An isoleucine flanked by a proline and two cysteines sat in a loop near the end of our target, the crossover junction endodeoxyribonuclease RusA from Planctomycetota. That loop and a nearby strand formed the heart of the site, and a minibinder of 65 residues faced them. Every structure and every effect on binding here came from computational prediction, and none from a laboratory measurement.

The target's sequence was: MVMMLAYPPSVNHYWRHYRGRTVISREGRAFRKNVCALLGGGGPRKPPSGGRIALAMDAFPPDRRRRDLDNIQKPVLDALEHAGVYQDDSQIDLLVTRRREVVPGGRLEVDVTPLPLHRCPICGAGLN

The starting binder's sequence was: WERIPEGYDYGVWVIIWEDENGKRYEIEIRATRSGQDWVQVFVNRLRERGYRFLSIRARFFRRPQ

Predicted starting complex, target first:
């Protein structure tokens, strides 16, 4: 399953702490809604199997500022789980995030694949 | 590269390499013990292509109970 998403907010902007609670921010809610809209309208879907999965992301940042790749992972995992792409992020045995070129506005390409892989998620070469 | 040591549950590897034209690439791989063999697959593919490794750094983590 391949998706093209808006560039996610960083984990520091995805969650807010309010009165001793962690709550999703306005930016986080917007990102969740965008992901659900791309998947055809929110709510739980037929759950995938509980099998092991790989997640591959290509991060196209919006500018040249230094951005750690791990700052976007948790927001993406949360939004995909919320949209019903997988049952629990513990199913993910392999998460690959690749830094790509800067594009205006930024974007994220995400590929969710059952393990084992038949192609390298980084170079596309066939695997045994 | 360093495999997940005993007592840890998952690892994070950051790999930076350079192609034949000098362009730099960066990936981050997070993997469980079940998934960590894919790090070896990726490293082997880079070596087969003759790309120059610049760094591979690892951190290891335990899952919260």

The binder laid its second strand alongside the target's, with binder E26, E28 and R30 making backbone hydrogen bonds to target R99, T97 and L95. Binder T32 extended the pairing to target D93. From the binder's first helix, W38, V41, F42 and R45 reached toward the target loop that held that isoleucine, I122. Each mutant was built on the best design so far, which I'll call the baseline, and mutation names always refer to the binder.

Owing to G35Y+F42D, the complex was predicted to weaken. The glycine had only grazed target D93 and L94, whereas the tyrosine rested against D93 and L115. At binder position 42, aspartate still met target I122, but put a charge where an aromatic ring had covered a hydrophobic side chain. That mismatch was a plausible cause, although the tyrosine's bulk could also have contributed. Neither mutation was kept.

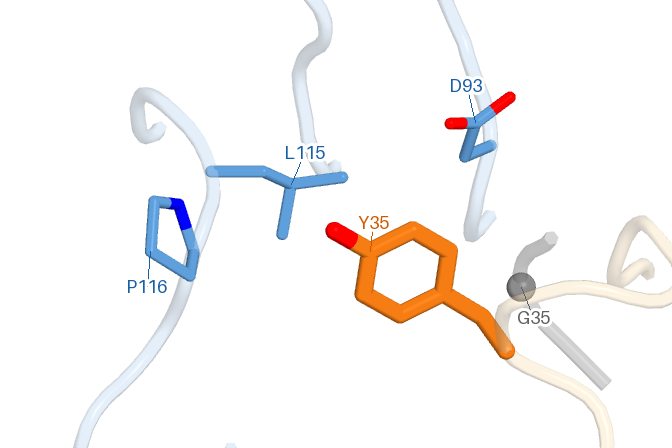
G35Y is shown beside target D93, L115 and P116, with the old side chain in gray, the new one in orange and target residues in blue. Dashes in these pictures mark polar contacts in a single prediction; some don't hold up in repeat predictions, and the text doesn't count them.

The mutant R30K+R45S behaved, in the model, much like the baseline. Lysine preserved both the backbone hydrogen bond and the packing with target L95. On the helix, serine kept target C123 but no longer reached A125, while binder F42 picked up C123. Neither arginine seemed essential, and the starting design remained the baseline.

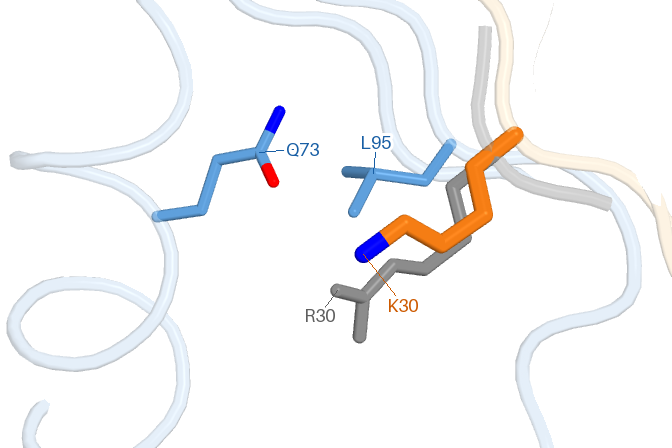
R30K is shown with target Q73 and L95.

With V41Y, the binder was predicted to hold the target far less firmly. The valine had sat on the helix against target L127. The mutant could not be placed reliably, so there were no new contacts to inspect, but I would infer that a long aromatic side chain did not fit where the compact valine had. Valine stayed.

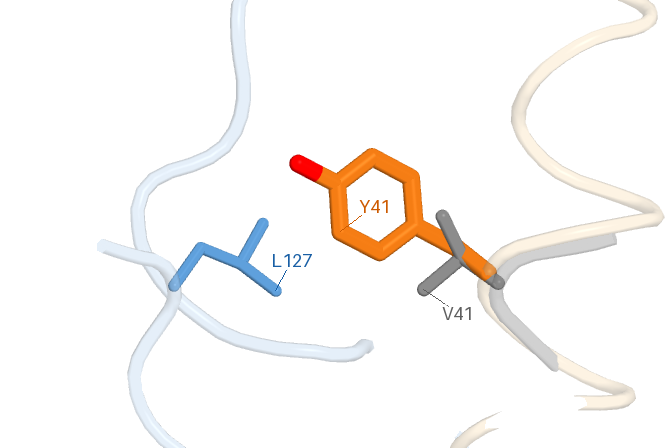
V41Y is shown next to target L127.

Carrying R30L+R45S, the binder was computed to bind better than the baseline. Leucine kept the backbone hydrogen bond to target L95, though in this structure it lacked the arginine's packing there. Serine again gave up target A125, binder F42 again gained target C123, and binder E28 lost its hydrogen bond to target Q73.

Notice that this mutant differed from R30K+R45S only at position 30, which pointed to the leucine. The contacts did not explain its advantage; perhaps an uncharged, hydrophobic side chain simply made a better neighbor for target L95. Both mutations went into the new baseline.

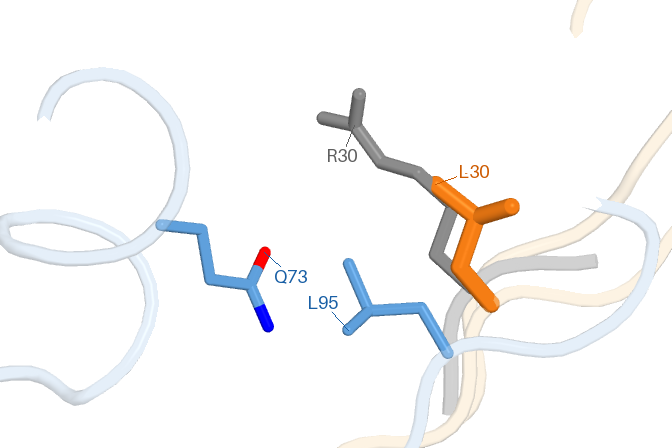
R30L is shown with target Q73 and L95.

By the prediction, S34K appeared to be about neutral. The serine, early in the helix, had only brushed target D93. Lysine lay against that aspartate, but also brought its positive charge near target R52, so attraction and repulsion may have cancelled. Binder E28 regained its hydrogen bond to target Q73. The mutation was not carried forward.

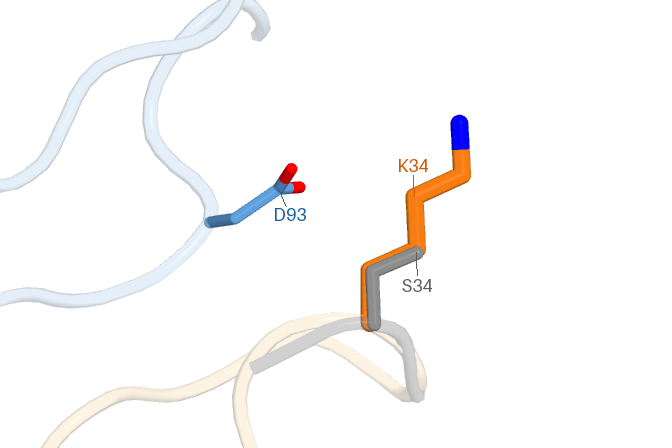
S34K is shown beside target D93.

Binding was modelled for E28I, and the mutation helped. The glutamate had pressed against target D70, placing like charges together in the middle of the paired strand. Isoleucine kept the backbone hydrogen bond to target T97 and nestled against L69, D70 and Q73, while binder F42 slipped away from target C123. The likely benefit was relief from repulsion together with added packing, from a branched residue well suited to a strand. E28I joined the baseline.

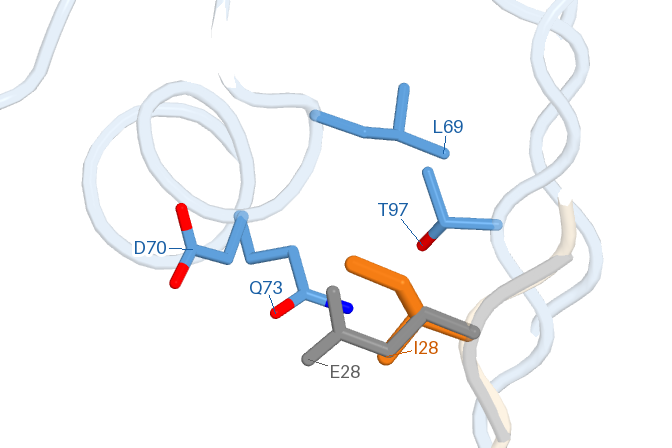
E28I is shown among target L69, D70, Q73 and T97.

Owing to E26R+S45D, the modelled complex weakened. Binder E26 had leaned on target L69 and held R99 through both a backbone hydrogen bond and a salt bridge. Arginine lost all of that and merely skimmed target R98 and R99, as one might expect of a positive charge facing other arginines. Binder D45 still touched target C123, and binder I28 lost target Q73. The charge reversal was the likelier culprit, though it was not tested alone, and both mutations were dropped.

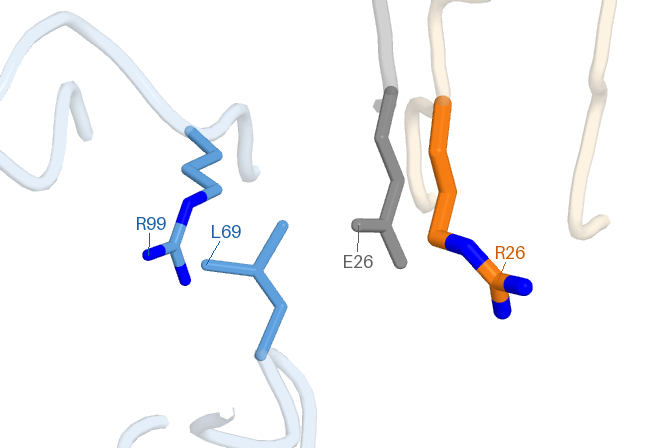
E26R is shown with target L69 and R99.

The mutant F53I behaved as a binder roughly equivalent to the baseline in predicted strength. This position lay on the binder's third strand, where neither side chain made lasting contact with the target. Elsewhere, binder F42 gained target C123, while binder I28 and W38 lost target Q73 and H118, respectively. Those shifts apparently added up to little, and phenylalanine stayed.

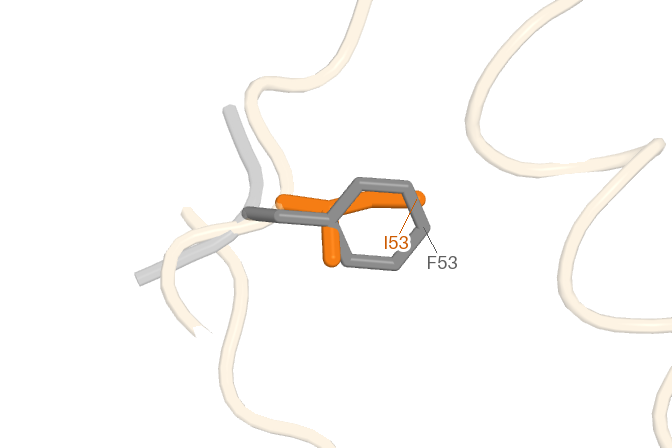
F53I is shown with no target residue near enough to draw.

With W1L, the binder was expected to hold the target more firmly. Yet neither tryptophan nor leucine, at the very beginning of the chain, engaged the target consistently. Binder S34 settled against target D93 and binder I28 lost target Q73, but these contacts offered no clear explanation for the gain. W1L became part of the baseline.

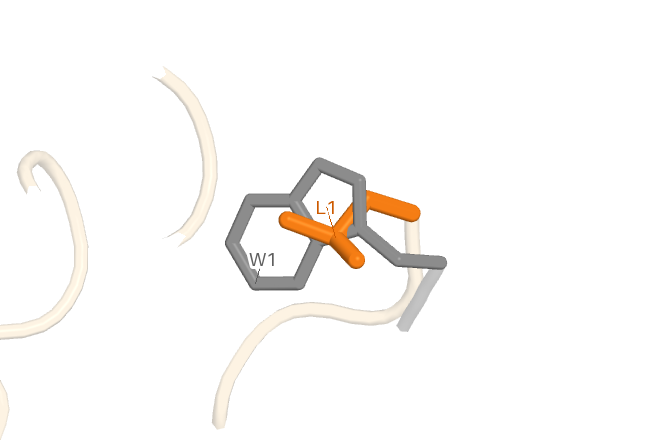
W1L is shown with no target residue within drawing range.

Carrying I29S, the binder was predicted to bind far worse than the baseline. The isoleucine had touched both V96 on the target's strand and I122 on its loop, bridging the two parts of the site. Serine made only glancing contact with target L94, L95 and V96.

The surroundings shifted too. Binder W17 met target I122, binder W38 exchanged target H118 for L115 and P116, and binder L30 and S34 lost their packing against target L95 and D93. A small polar side chain probably left a hydrophobic space unfilled, and the mutation was discarded.

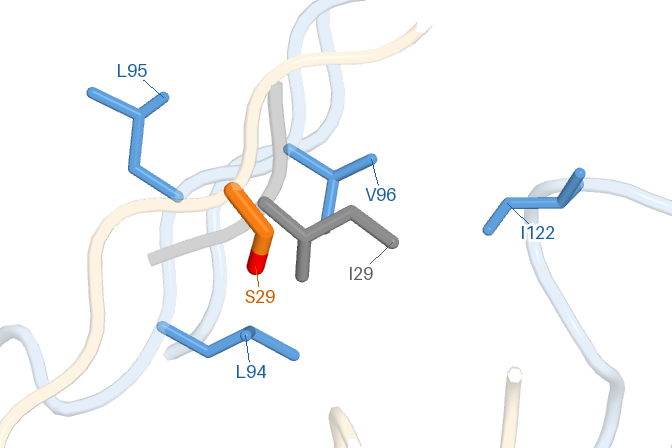
I29S is shown with target L94, L95, V96 and I122.

In the calculation, I29W+F42W appeared to compromise binding severely. Binder W29 kept target V96 and I122 and added L94, C120 and P121. Binder W42 added target C120 to the phenylalanine's I122 and C123. Binder W38 also gained target G126, while binder S34 lost target D93. So touching more of the target did not mean fitting it better. The large rings may have crowded the loop, though their effects could not be separated, and neither was kept.

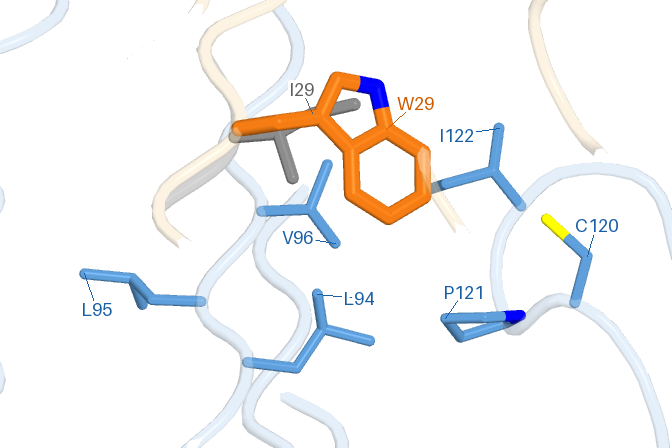
I29W is shown among target L94, V96, C120, P121 and I122.

Binding was computed for I29W+V41Y, and the pair hurt it greatly. In the baseline, binder I29 had met target V96 and I122, and binder V41 had met target A125 and L127. The mutant yielded no trustworthy arrangement of the complex. Since V41Y alone had already been very damaging in the starting design, this said little about the tryptophan itself. The baseline stood.

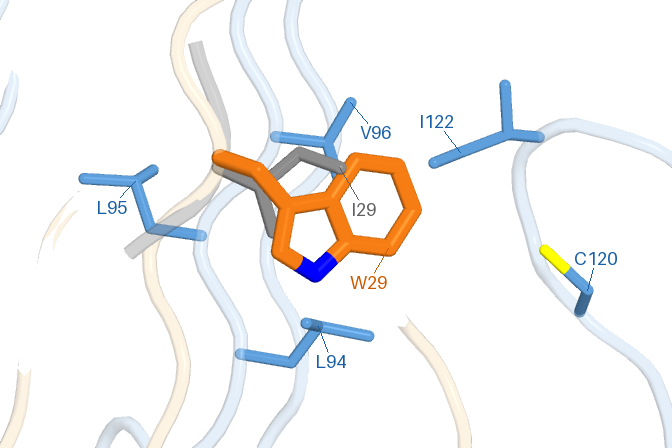
I29W is shown overlaid on the earlier design's pose, near target L94, V96, C120 and I122.

Owing to I27T+L30H, the complex was predicted to weaken sharply. Binder I27 had lain against target V96, R98 and I122, and threonine retained only R98. Histidine preserved the leucine's backbone hydrogen bond and packing with target L95, while binder S34 lost target D93. The missing hydrophobic contacts cast suspicion on position 27, without clearing the histidine. Both mutations were left behind.

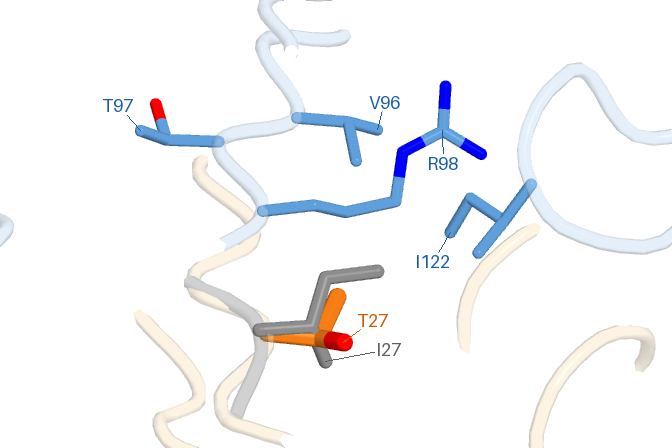
I27T is shown with target V96, T97, R98 and I122.

The mutant I28F+I29L behaved, in the model, as a badly compromised binder. Phenylalanine kept target L69, D70 and the backbone hydrogen bond to T97, and added packing against Q73 and T97. Leucine held target V96 but lost I122, and binder S34 again lost target D93. Leucine differs from isoleucine only in its branching, so shape may have mattered at position 29, or the ring may have been too bulky at 28. Neither mutation went forward.

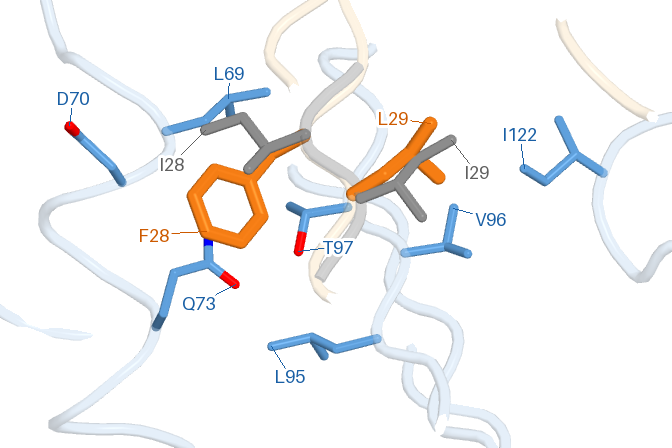
I28F+I29L is shown with target L69, D70, Q73, V96, T97 and I122.

With W38G+R63H, the binder's predicted hold on the target was far looser. The tryptophan had spread across target L94, the stretch from L117 to C120, and L127, whereas binder R63 had touched only target S90. No dependable placement emerged for the mutant. Glycine removed that broad ring and also tends to destabilize helices, so I would suspect W38G first, although it was not isolated. The baseline was unchanged.

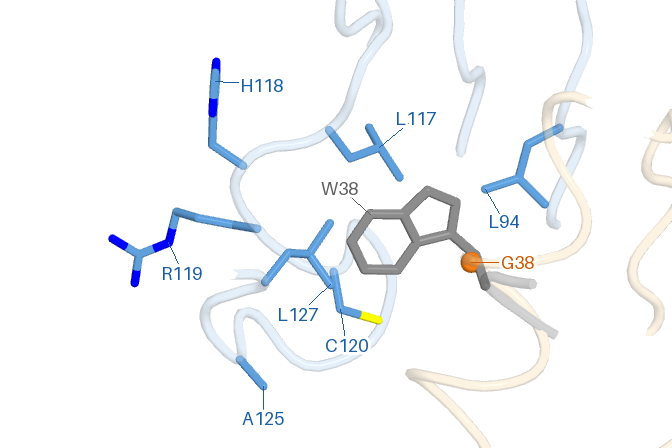
W38G is shown with target L94, L117, H118, R119, C120 and L127.

Carrying I27Q, the binder was computed to bind much worse than the baseline. Like threonine before it, glutamine kept target R98 but lost V96 and I122. This time there was no accompanying mutation, so the cost belonged to position 27. A short polar side chain and a longer one had now shed the same partners, suggesting that this spot needed hydrophobic surface between the target's strand and loop. Isoleucine stayed.

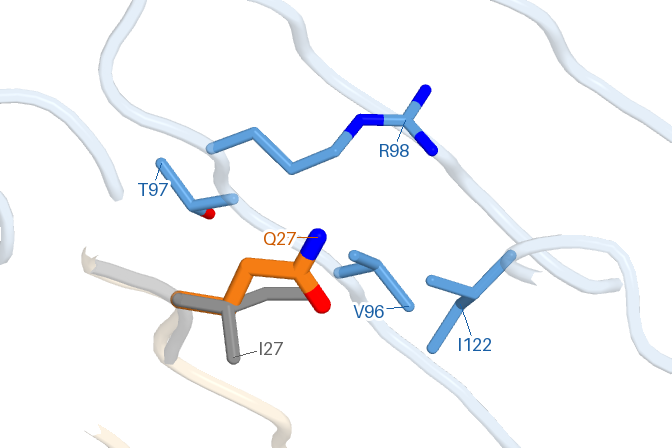
I27Q is shown with target V96, T97, R98 and I122.

According to the model, I29E+V41I appeared to undermine binding heavily. The complex was too uncertain to show what became of binder I29's contacts with target V96 and I122, or binder V41's with target A125 and L127. Burying a carboxylate among hydrophobic residues is costly, which made glutamate the natural suspect, but even the modest enlargement at position 41 could have played a part. Neither was retained.

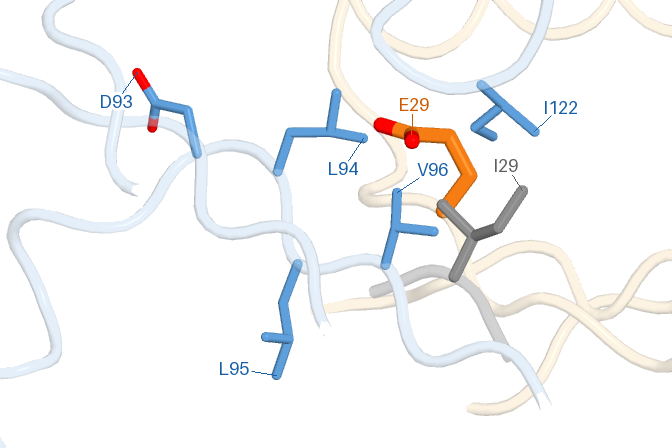
I29E is shown overlaid on the earlier design's pose, near target L94, L95, V96 and I122.

Binding was predicted for L30P, which hurt it severely. The leucine had rested against target L95 and shared a backbone hydrogen bond with it, and the mutant gave no reliable bound structure. Proline lacks the amide hydrogen and restricts the backbone, so it probably disrupted the strand pairing that arginine, lysine, leucine and histidine had all maintained. Leucine remained.

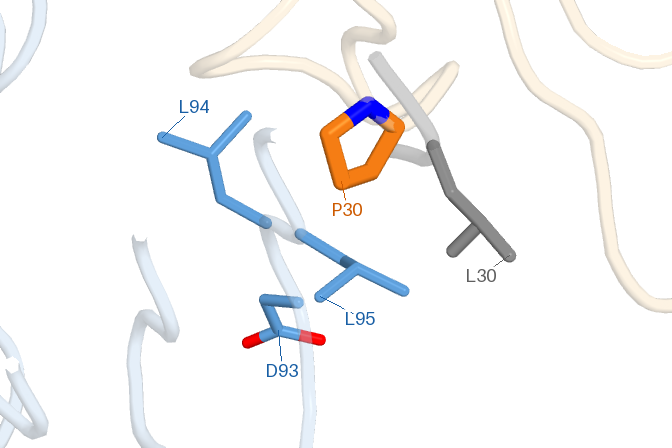
L30P is shown overlaid on the earlier design's pose, beside target D93, L94 and L95.

Owing to I28T, the computed complex weakened. Threonine kept the backbone hydrogen bond to target T97 and the contact with L69, but no longer reached D70. Because threonine is also uncharged and branched, this suggested that isoleucine had offered more than the removal of glutamate's charge, and that its larger hydrophobic surface counted too. The mutation was not kept.

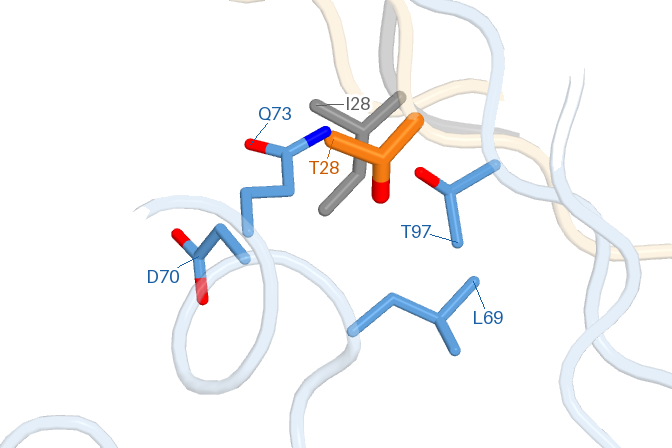
I28T is shown among target L69, D70, Q73 and T97.

The best design of the series therefore carried W1L+E28I+R30L+R45S. It was predicted to bind far better than the start, and its interface was modelled with confidence.

Its sequence was: LERIPEGYDYGVWVIIWEDENGKRYEIIILATRSGQDWVQVFVNSLRERGYRFLSIRARFFRRPQ

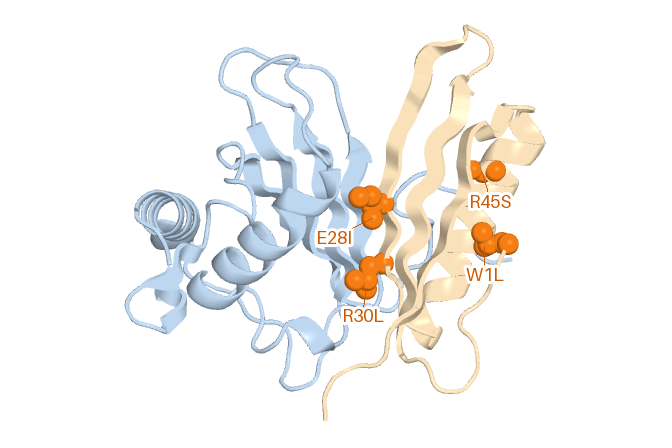
The whole final complex is shown with the target in pale blue, the binder in pale orange and the side chains that differ from the start as orange spheres.

So what did this target want from a binder? The predictions favored a strand paired through binder positions 26, 28 and 30, with T32 continuing the hydrogen bonds to target D93. Along that strand they favored glutamate at 26 opposite target R99, isoleucine at 28 beside target L69 and D70, and leucine at 30 next to target L95. Isoleucines at binder 27 and 29 bridged target V96 and I122. On the binder's helix, the preferred design covered the target's loop with a broad tryptophan at 38, a compact valine at 41 and a phenylalanine at 42, although 38 and 42 were only ever changed alongside other positions. Binder positions 34, 45 and 53 seemed more forgiving, and leucine at 1 was favored for no visible reason.

The predictions argued against polar side chains at binder 27 or 29, proline within the paired strand, and like charges facing target D70 or R99. They also argued against extra bulk around the target's loop, where a hydrophobic side chain of fitting size and shape appeared to matter more than one that touched more of the target.